# Designing an antibody Fv against a DUF3221 domain-containing protein from Bacillaceae

Target sequence (residues cited without a prefix): MKRIIFLFIFLLVGCGTSGQNGDVAEMTVTGYVLEVGERILINEKITEEEFETKTEQEIHDEYYLSSTFFSIRFVDQSVVSKLEVGQKVKIVVDGAIAESAPAQAKAREIEIVKE

Starting Fv (heavy chain H: and light chain L:, each numbered sequentially): VH: QVQLVQSGAEVKKPGASVKVSCKGSGYTFNDYNIHWVRQAPGQRLEWIGEIDLVFRDAYYNQKFKGRVTLTVDISASTAYMELSSLRSEDTAVYYCARRNPPTRYYEVDEVWGQGTLVTVSS VL: DVVMTQSPLSLPVTPGEPASISCRSSQSLVQFNGFSYFNWYLQKPGQSPQLLIYGDRPGSSGVPDRFSGSGSGTDFTLKISRVEAEDVGVYYCMQGTLLPATFGQGTKVEIK

Predicted complex (target, then binder):
């Protein structure tokens, strides 16, 4: 009598596919701080001249929807305590950017470039 | 009106698991964080963890590492907390709460569910 | 973890009198110049906690102006300028600045 025991190849479709989700592993964003709170609002397109010559309301009306909110929960507190509106910052992005208006992202590290 | 409605009370034996649901209404569900907090009888509030509905990331109090899982079903507007390997000290009221961070233009908005009593006894 | 220590733990009050609750954190917390995730909650008998104060601002438009929060660094205070009978319950401070979020022991406020 034949006993046929098949089976089972569990193919672990694995983590061999790098770059899944289309994430950018080491992305940085450089821009000006428009708002500081539990998150910071960053705009990459505003110029130093525009920032210095326009009112807060004019900047908001022009740039708010094209800006990105960054969560700063995991950023070094010594940097967070120094953040101010008007600073230029370089941000190491943690994971993906969510495409909303404003966009949403997480910061891993922040460097203040110009105060 | 924003509301969070939790599943009903549960009685469990040690070693079992429990899954508490938290259904939201009156807002766009996936724009907020859902926090989970418990309160043992006569004790202080204790944070279990949170799930970020934008990125689907969960963060846990290390006290519960390996026993708690936070998940979400966006289409059902429902968050879940599952706690495994239950012990008698896990007897508590379990709360969900949702919170949007304040901005220059919006104040903080925080809403709590009614609580779910989980009793663990032999 | 950041330890939040409230004082007093029991606060019998007379309606019309002021009351004050203190909360001390074991680590300095970032304030509104960067961000602050420091809250006061009221849990009335038989109810869920409700956000009373976040930072130094009311948690909602329904919070009476007799409640105020203040403090920085490690020392925080909730004040009630004139206690009312409806103010009974347990008050908790909470920090969410440094994970895990942590709560104080609670202060039970009751009419004497």
């Amino acid at each position: 009598m034949k006993r046929i025991i098949f089976l089972f190849i569990f193919l672990l479709v694995g983590c061999g596919t790098s770059g899944q989700n289309g994430d950018v592993a080491e992305m940085t964003v450089t821009g000006y701080v428009l708002e500081v709170g539990e998150r910071i609002l960053i705009n990459e397109k505003i110029t130093e001249e525009e920032f210095e010559t326009k009112t807060e309301q004019e900047i908001h009306d022009e740039y708010y929807l094209s800006s990105t909110f960054f969560s700063i929960r995991f950023v070094d507190q010594s940097v967070v305590s120094k953040l101010e509106v008007g600073q230029k910052v370089k941000i190491v992005v943690d994971g993906a950017i969510a495409e909303s208006a404003p966009a949403q992202a997480k910061a891993r590290e922040i460097e203040i470039v110009k105060e | 009106q924003v509301q969070l409605v939790q599943s009903g009370a549960e009685v469990k034996k040690p070693g079992a698991s429990v899954k508490v649901s938290c259904k939201g209404s009156g807002y766009t569900f996936n724009d907020y964080n859902i926090h989970w907090v418990r309160q043992a009888p006569g004790q202080r509030l204790e944070w279990i963890g949170e799930i970020d509905l934008v990125f689907r990331d969960a963060y846990y109090n290390q006290k519960f590492k390996g026993r708690v899982t936070l998940t979400v079903d966006i289409s059902a507007s429902t968050a879940y907390m599952e706690l495994s390997s239950l012990r008698s000290e896990d007897t508590a009221v379990y709360y969900c709460a949702r919170r949007n961070p304040p901005t220059r233009y919006y104040e903080v908005d925080e809403v709590w569910g009614q609580g779910t009593l989980v009793t663990v006894s032999s | 973890d950041v330890v939040m220590t409230q004082s007093p733990l029991s606060l019998p009050v007379t309606p019309g009198e002021p009351a004050s609750i203190s909360c001390r954190s074991s680590q300095s917390l970032v304030q509104f110049n960067g961000f602050s995730y420091f809250n006061w909650y009221l849990q009335k008998p038989g109810q869920s906690p409700q956000l009373l104060i976040y930072g130094d601002r009311p948690g909602s438009s329904g919070v009476p102006d007799r409640f105020s929060g203040s403090g920085s660094g490690t020392d925080f205070t909730l004040k009630i300028s004139r206690v009312e009978a409806e103010d009974v319950g347990v008050y908790y401070c909470m920090q969410g600045t440094l994970l895990p979020a942590t709560f104080g022991q609670g202060t039970k406020v009751e009419i004497k």

None of these binders has been made or tested, so every structure and outcome is computed rather than measured.

## Design 1

Judge the H:P101L variant: does predicted binding to the target drop?

No, it climbs, and this design becomes the parent sequence. In CDR-H3, proline rests against target E38 and R39, while leucine keeps only R39. Elsewhere, H:R104 takes over H60 from H:Y105, adding a hydrogen bond, and L:Y37 reaches R73. Removing the rigid proline may let the loop settle more favorably.

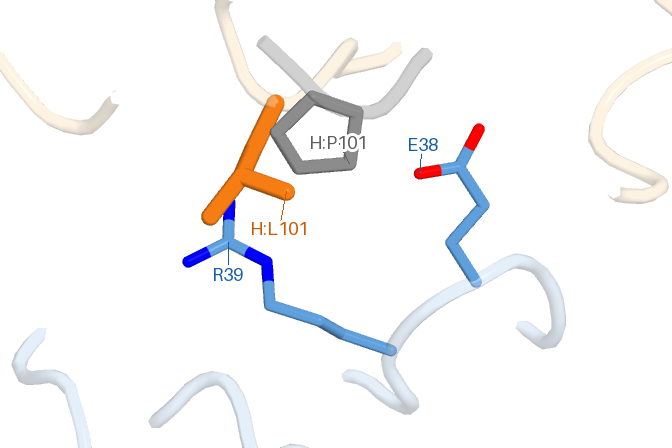
H:P101L beside E38 and R39, with the old side chain gray, the new one orange and target residues blue. The close-ups each come from a single predicted structure, whose polar contacts are dashed; the description keeps to bonds found in a majority of the models.

## Design 2

Do H:R99Y, H:R104L, L:V30L and L:Y37F together represent an improvement in predicted binding?

No, a large regression, and the parent sequence stays. The variant cannot be placed reliably on the target, so its contacts are unknown. In the parent, H:R99 forms a salt bridge with E38, H:R104 hydrogen-bonds to H60, L:V30 meets S81, and L:Y37 lies against E38 and R73. Losing two positive charges near an acidic surface is a plausible cause, although no substitution is isolated.

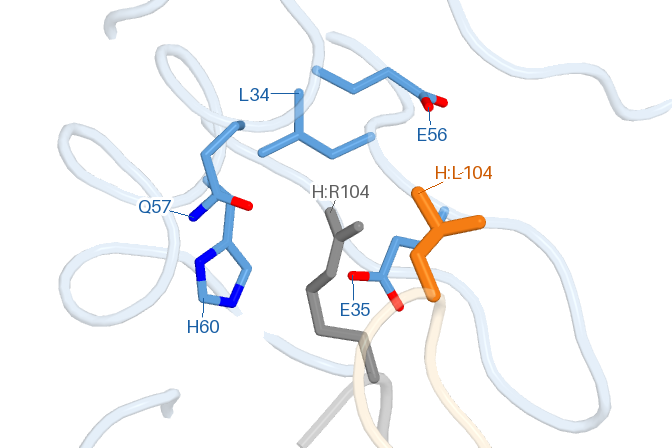
H:R104L with target E35, E56, Q57 and H60.

## Design 3

Is the combination of H:L101I, H:R104H, L:S36T and L:Y37P worth making?

Not for binding; little change is expected, and it is not kept. Isoleucine preserves the R39 contact. Histidine trades H60 for a backbone hydrogen bond to E35, while H:Y105 picks up H60 and leaves Y64. Threonine loses serine's marginal contact with E38, and proline keeps E38 but gives up R73. The gains and losses may roughly cancel.

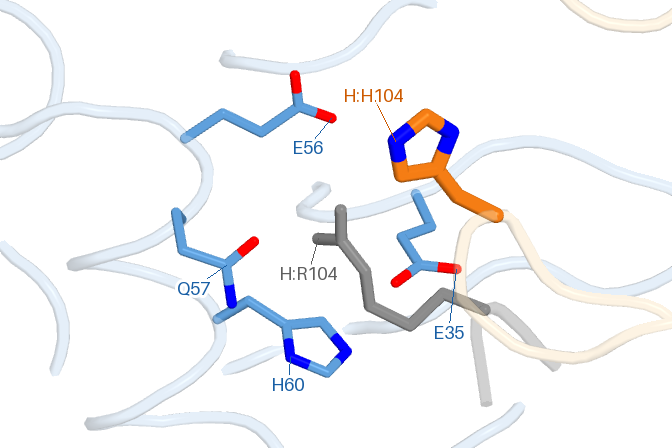
H:R104H with target E35, E56, Q57 and H60.

## Design 4

Is the L:F32H variant predicted to bind less or more avidly than the parent sequence?

About equally avidly, so the parent stands. This CDR-L1 phenylalanine covers V36, G37 and V80, a nonpolar patch with which the more polar histidine makes no lasting contact. That this costs so little suggests the phenylalanine ring brings little net benefit.

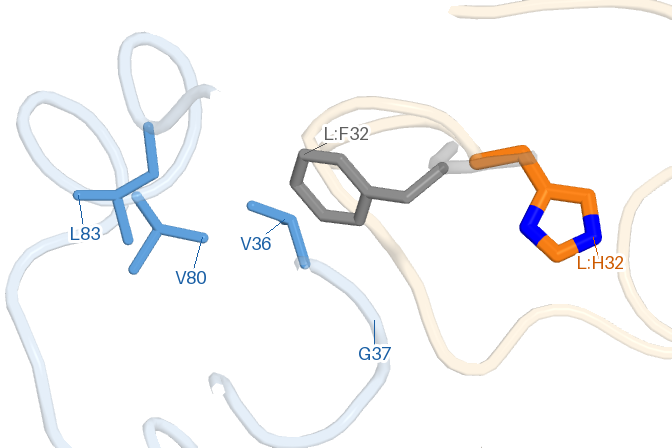
L:F32H with target V36, G37, V80 and L83.

## Design 5

Should a variant carrying H:F55Y, H:Y59R, H:R99S and L:F35Y bind worse than the parent sequence?

Yes, it is predicted to bind far worse and is discarded. No dependable binding arrangement emerges. In the parent, H:F55 nestles among A98, Q104, A105 and K106, H:Y59 meets F74, H:R99 pairs with E38, and L:F35 covers G37. As in design 2, removal of the H:R99 charge accompanies the failure, which makes it a suspect, though the other substitutions could contribute.

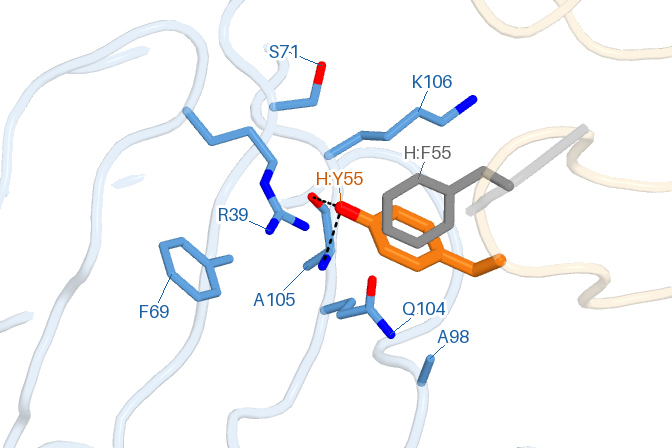
H:F55Y with target residues including A98, Q104, A105 and K106.

## Design 6

With H:R104K, L:N33G, L:T97L and L:L98Q, is predicted binding increased, decreased or unchanged?

Essentially unchanged, and none is carried forward. Lysine leaves H60 for a backbone hydrogen bond to E35 and a salt bridge with E56, so a positive side chain here has alternative partners. L:G33 grazes V36, position L:97 stays at the fringe of Q77, and L:Q98 loses leucine's contact with Q77. That contact appears dispensable or compensated.

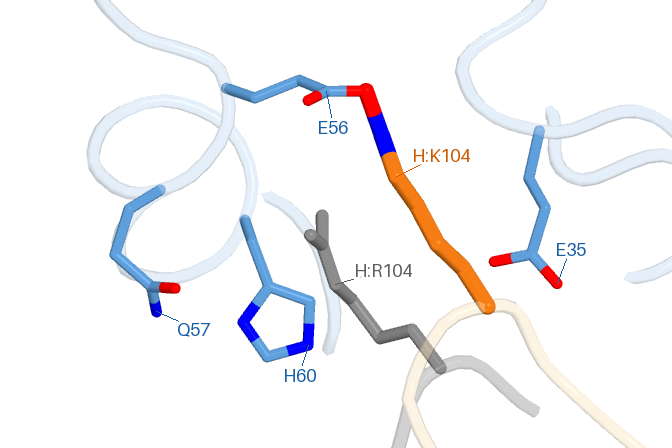
H:R104K with target E35, E56, Q57 and H60.

## Design 7

Judge the variant with L:F32V, L:N33G and L:Y37F: does modelled binding drop?

No, it rises, and all three CDR-L1 substitutions enter the parent sequence. Valine retains V36 and V80 with less bulk, though it loses G37, and glycine brushes V36. Without its hydroxyl, the L:37 ring sits more loosely against E38 and R73, while L:V30 gains Q77. A better-fitting loop could explain the gain, but this design alone cannot divide the credit.

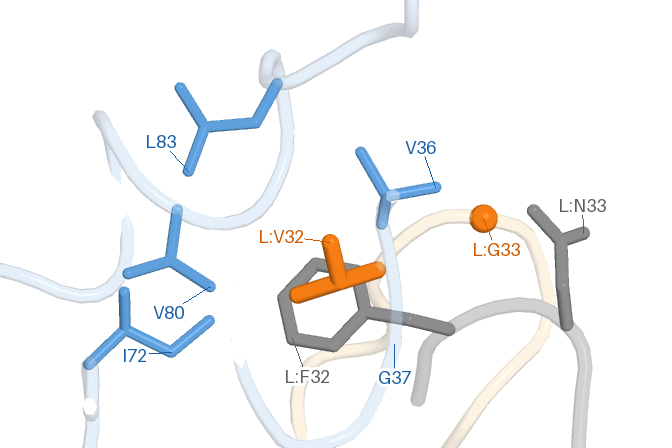
L:F32V and L:N33G near V36, G37, I72, V80 and L83, with the old binder laid onto the new pose.

## Design 8

Does L:G96Y represent an improvement in predicted binding?

Yes, an improvement, and it is kept. The CDR-L3 glycine only skims R73, whereas tyrosine extends a ring against E38. Framework residue L:Y54 also closes on E38, L:F37 gains I72 and H:R104 gains Y64, although L:L99 leaves R73. The ring probably fills spare room beside E38 and helps seat its neighbors.

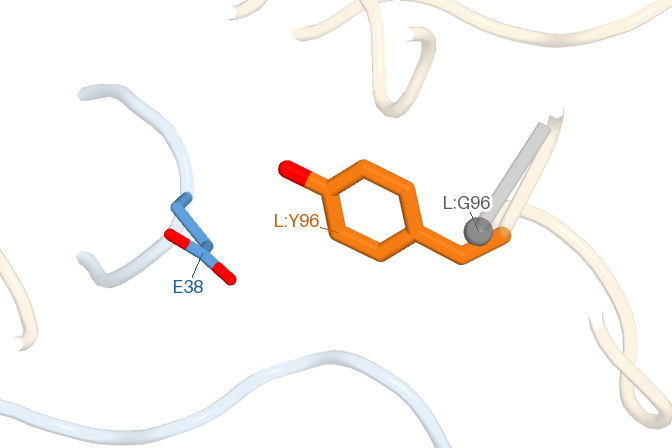
L:G96Y with target E38.

## Design 9

Are H:R56L, H:L101P and H:Y106V worth making together?

Not for binding; about the same strength is expected, and the parent sequence stays. Positions H:56 and H:106 have no stable target contact before or after. Proline touches R39 as leucine does, H:P102 regains E38, and H:R104 shifts from H60 and Y64 toward E35 and E56. Since leucine is favored in design 1, the other two substitutions may offset its loss, or it may matter less in this parent.

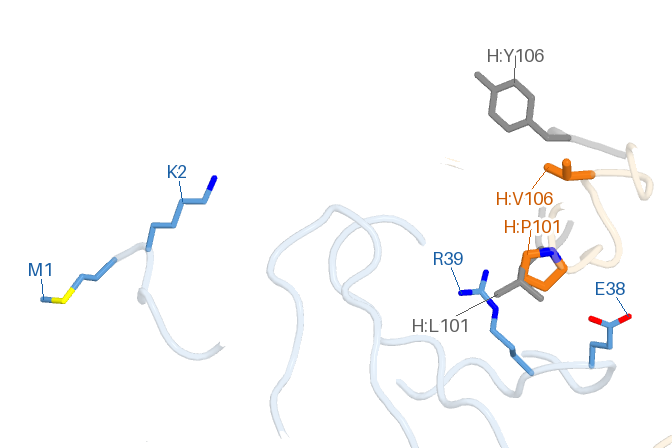
H:L101P and H:Y106V with target M1, K2, E38 and R39.

## Design 10

Is the L:V32F variant expected to bind less or more avidly than the parent sequence?

Less avidly, so valine stays. Valine contacts V36, G37 and V80, while phenylalanine spreads across V36, I72, V80, S81 and L83. Meanwhile, L:Y54 loses its close fit against E38. The larger ring may nudge the light chain out of position: a broader footprint need not be a better one. This reversal also supports a role for valine in design 7.

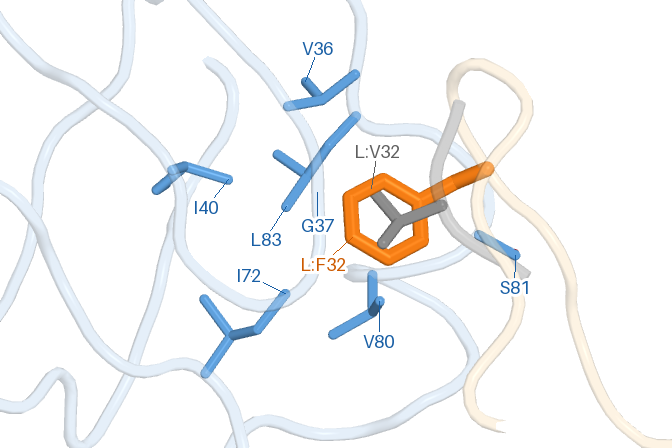
L:V32F with target residues including V36, I72, V80, S81 and L83.

## Design 11

Should a variant carrying H:Y59F, H:L101V and L:F37H bind worse than the parent sequence?

Yes, far worse by prediction, and it is set aside. H:F59 still meets F74, and H:V101 touches E38 as well as R39. L:H37 keeps E38 but loses I72, while L:Y54 loosens against E38 and L:V30 leaves Q77. Polar histidine may suit the nonpolar I72 poorly, but these modest shifts do not fully explain so large a loss.

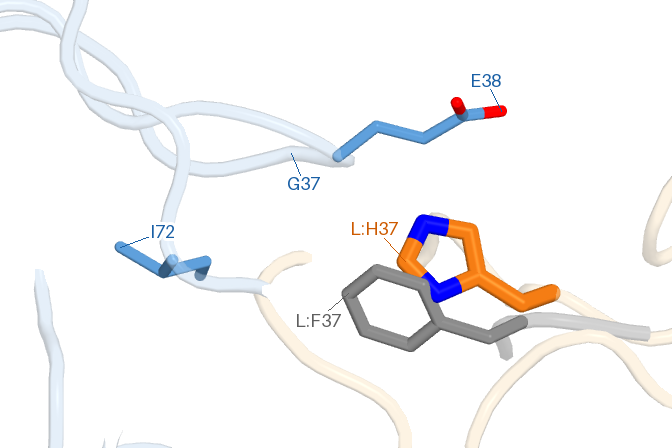
L:F37H with target G37, E38 and I72.

## Design 12

With H:N30F, L:F37Y, L:Y54I and L:Y96N, is computed binding increased, decreased or unchanged?

Greatly decreased, so the parent sequence remains. L:I54 loses tyrosine's hydrogen bond and ring contact with E38, and L:N96 leaves E38 to graze R73. L:Y37 gains a hydrogen bond to the E38 backbone but loses I72. Position H:30 has no steady partner either way. Dismantling the aromatic cluster around E38 is the likeliest explanation, consistent with design 8.

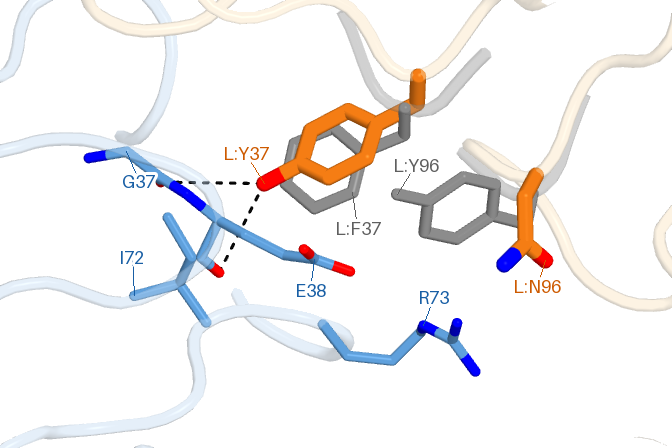
L:F37Y and L:Y96N with target G37, E38, I72 and R73.

## Design 13

Judge the variant with H:N30T, H:I51F, H:R56L and H:Y106V: does predicted binding drop?

No, it climbs, and all four join the parent sequence. None of these positions holds a steady target contact before or after, and the only contact change is that L:V32 loses V80. The contacts do not explain the gain; an indirect effect on loop shape is possible.

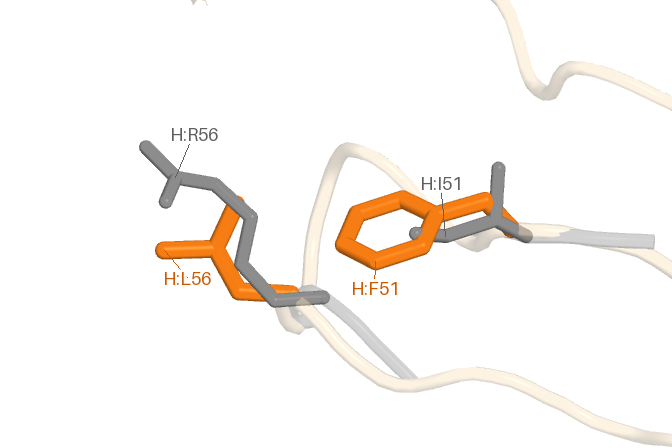
H:R56L and H:I51F, with no target residue close enough to be drawn.

## Design 14

Does H:F55V represent an improvement in modelled binding?

No, a regression, and phenylalanine is retained. Its CDR-H2 ring spans A98, Q104, A105 and K106, whereas valine reaches only K106. A new contact between H:Y105 and H60 does not make up the difference. Valine seems too short for this surface, although the same exchange is favored at L:32.

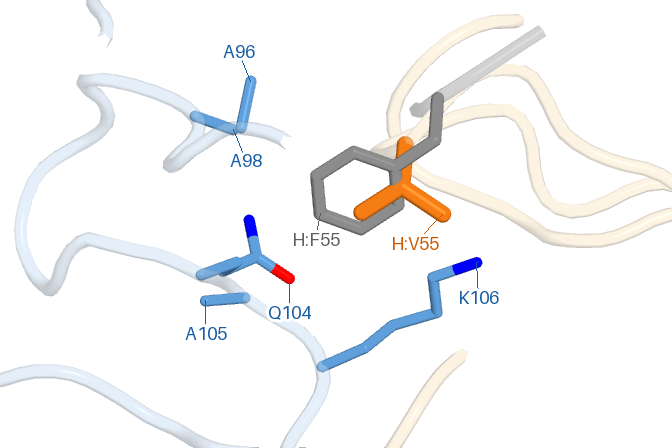
H:F55V with target A96, A98, Q104, A105 and K106.

## What this target wants from a binder

Design 13 is the best overall and is predicted to bind far better than the start. It carries H:N30T, H:I51F, H:R56L, H:P101L, H:Y106V, L:F32V, L:N33G, L:Y37F and L:G96Y.

Final sequence: VH: QVQLVQSGAEVKKPGASVKVSCKGSGYTFTDYNIHWVRQAPGQRLEWIGEFDLVFLDAYYNQKFKGRVTLTVDISASTAYMELSSLRSEDTAVYYCARRNLPTRYVEVDEVWGQGTLVTVSS VL: DVVMTQSPLSLPVTPGEPASISCRSSQSLVQVGGFSFFNWYLQKPGQSPQLLIYGDRPGSSGVPDRFSGSGSGTDFTLKISRVEAEDVGVYYCMQYTLLPATFGQGTKVEIK

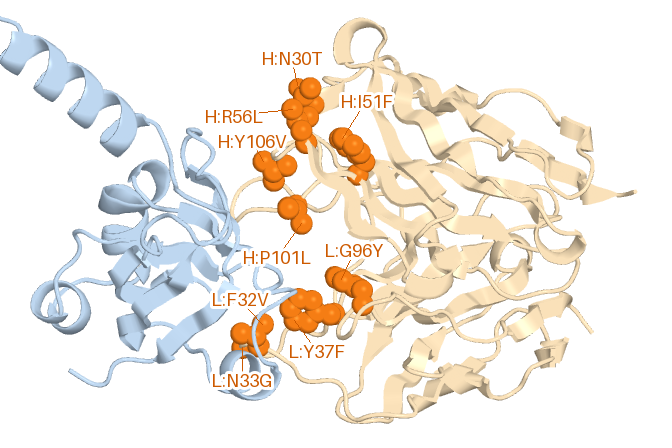
The final complex, with the target pale blue, the binder pale orange and side chains that differ from the start as orange spheres.

The predictions favor surrounding target E38 with a positive charge and aromatic rings. H:R99 supplies a salt bridge, L:Y54 a hydrogen bond, and L:F35, L:F37 and L:Y96 close contacts, with L:F37 also reaching I72. Leucine is favored at H:101 beside E38 and R39, though its advantage may depend on context.

Charge pairing continues with H:R104 against E35 and E56, although lysine and histidine appear tolerated there in combinations. H:E50 pairs with R73, and H:Y59 and L:L99 flank F74, but their individual contributions are untested.

Preferred size depends on the site: a broad ring at H:55 against A98 and Q104 to K106, and a compact valine at L:32 beside V36 and G37. The predictions argue against shrinking the first or enlarging the second. With less certainty, because the substitutions come in groups, they also argue against removing the H:R99 charge or stripping the rings from around E38.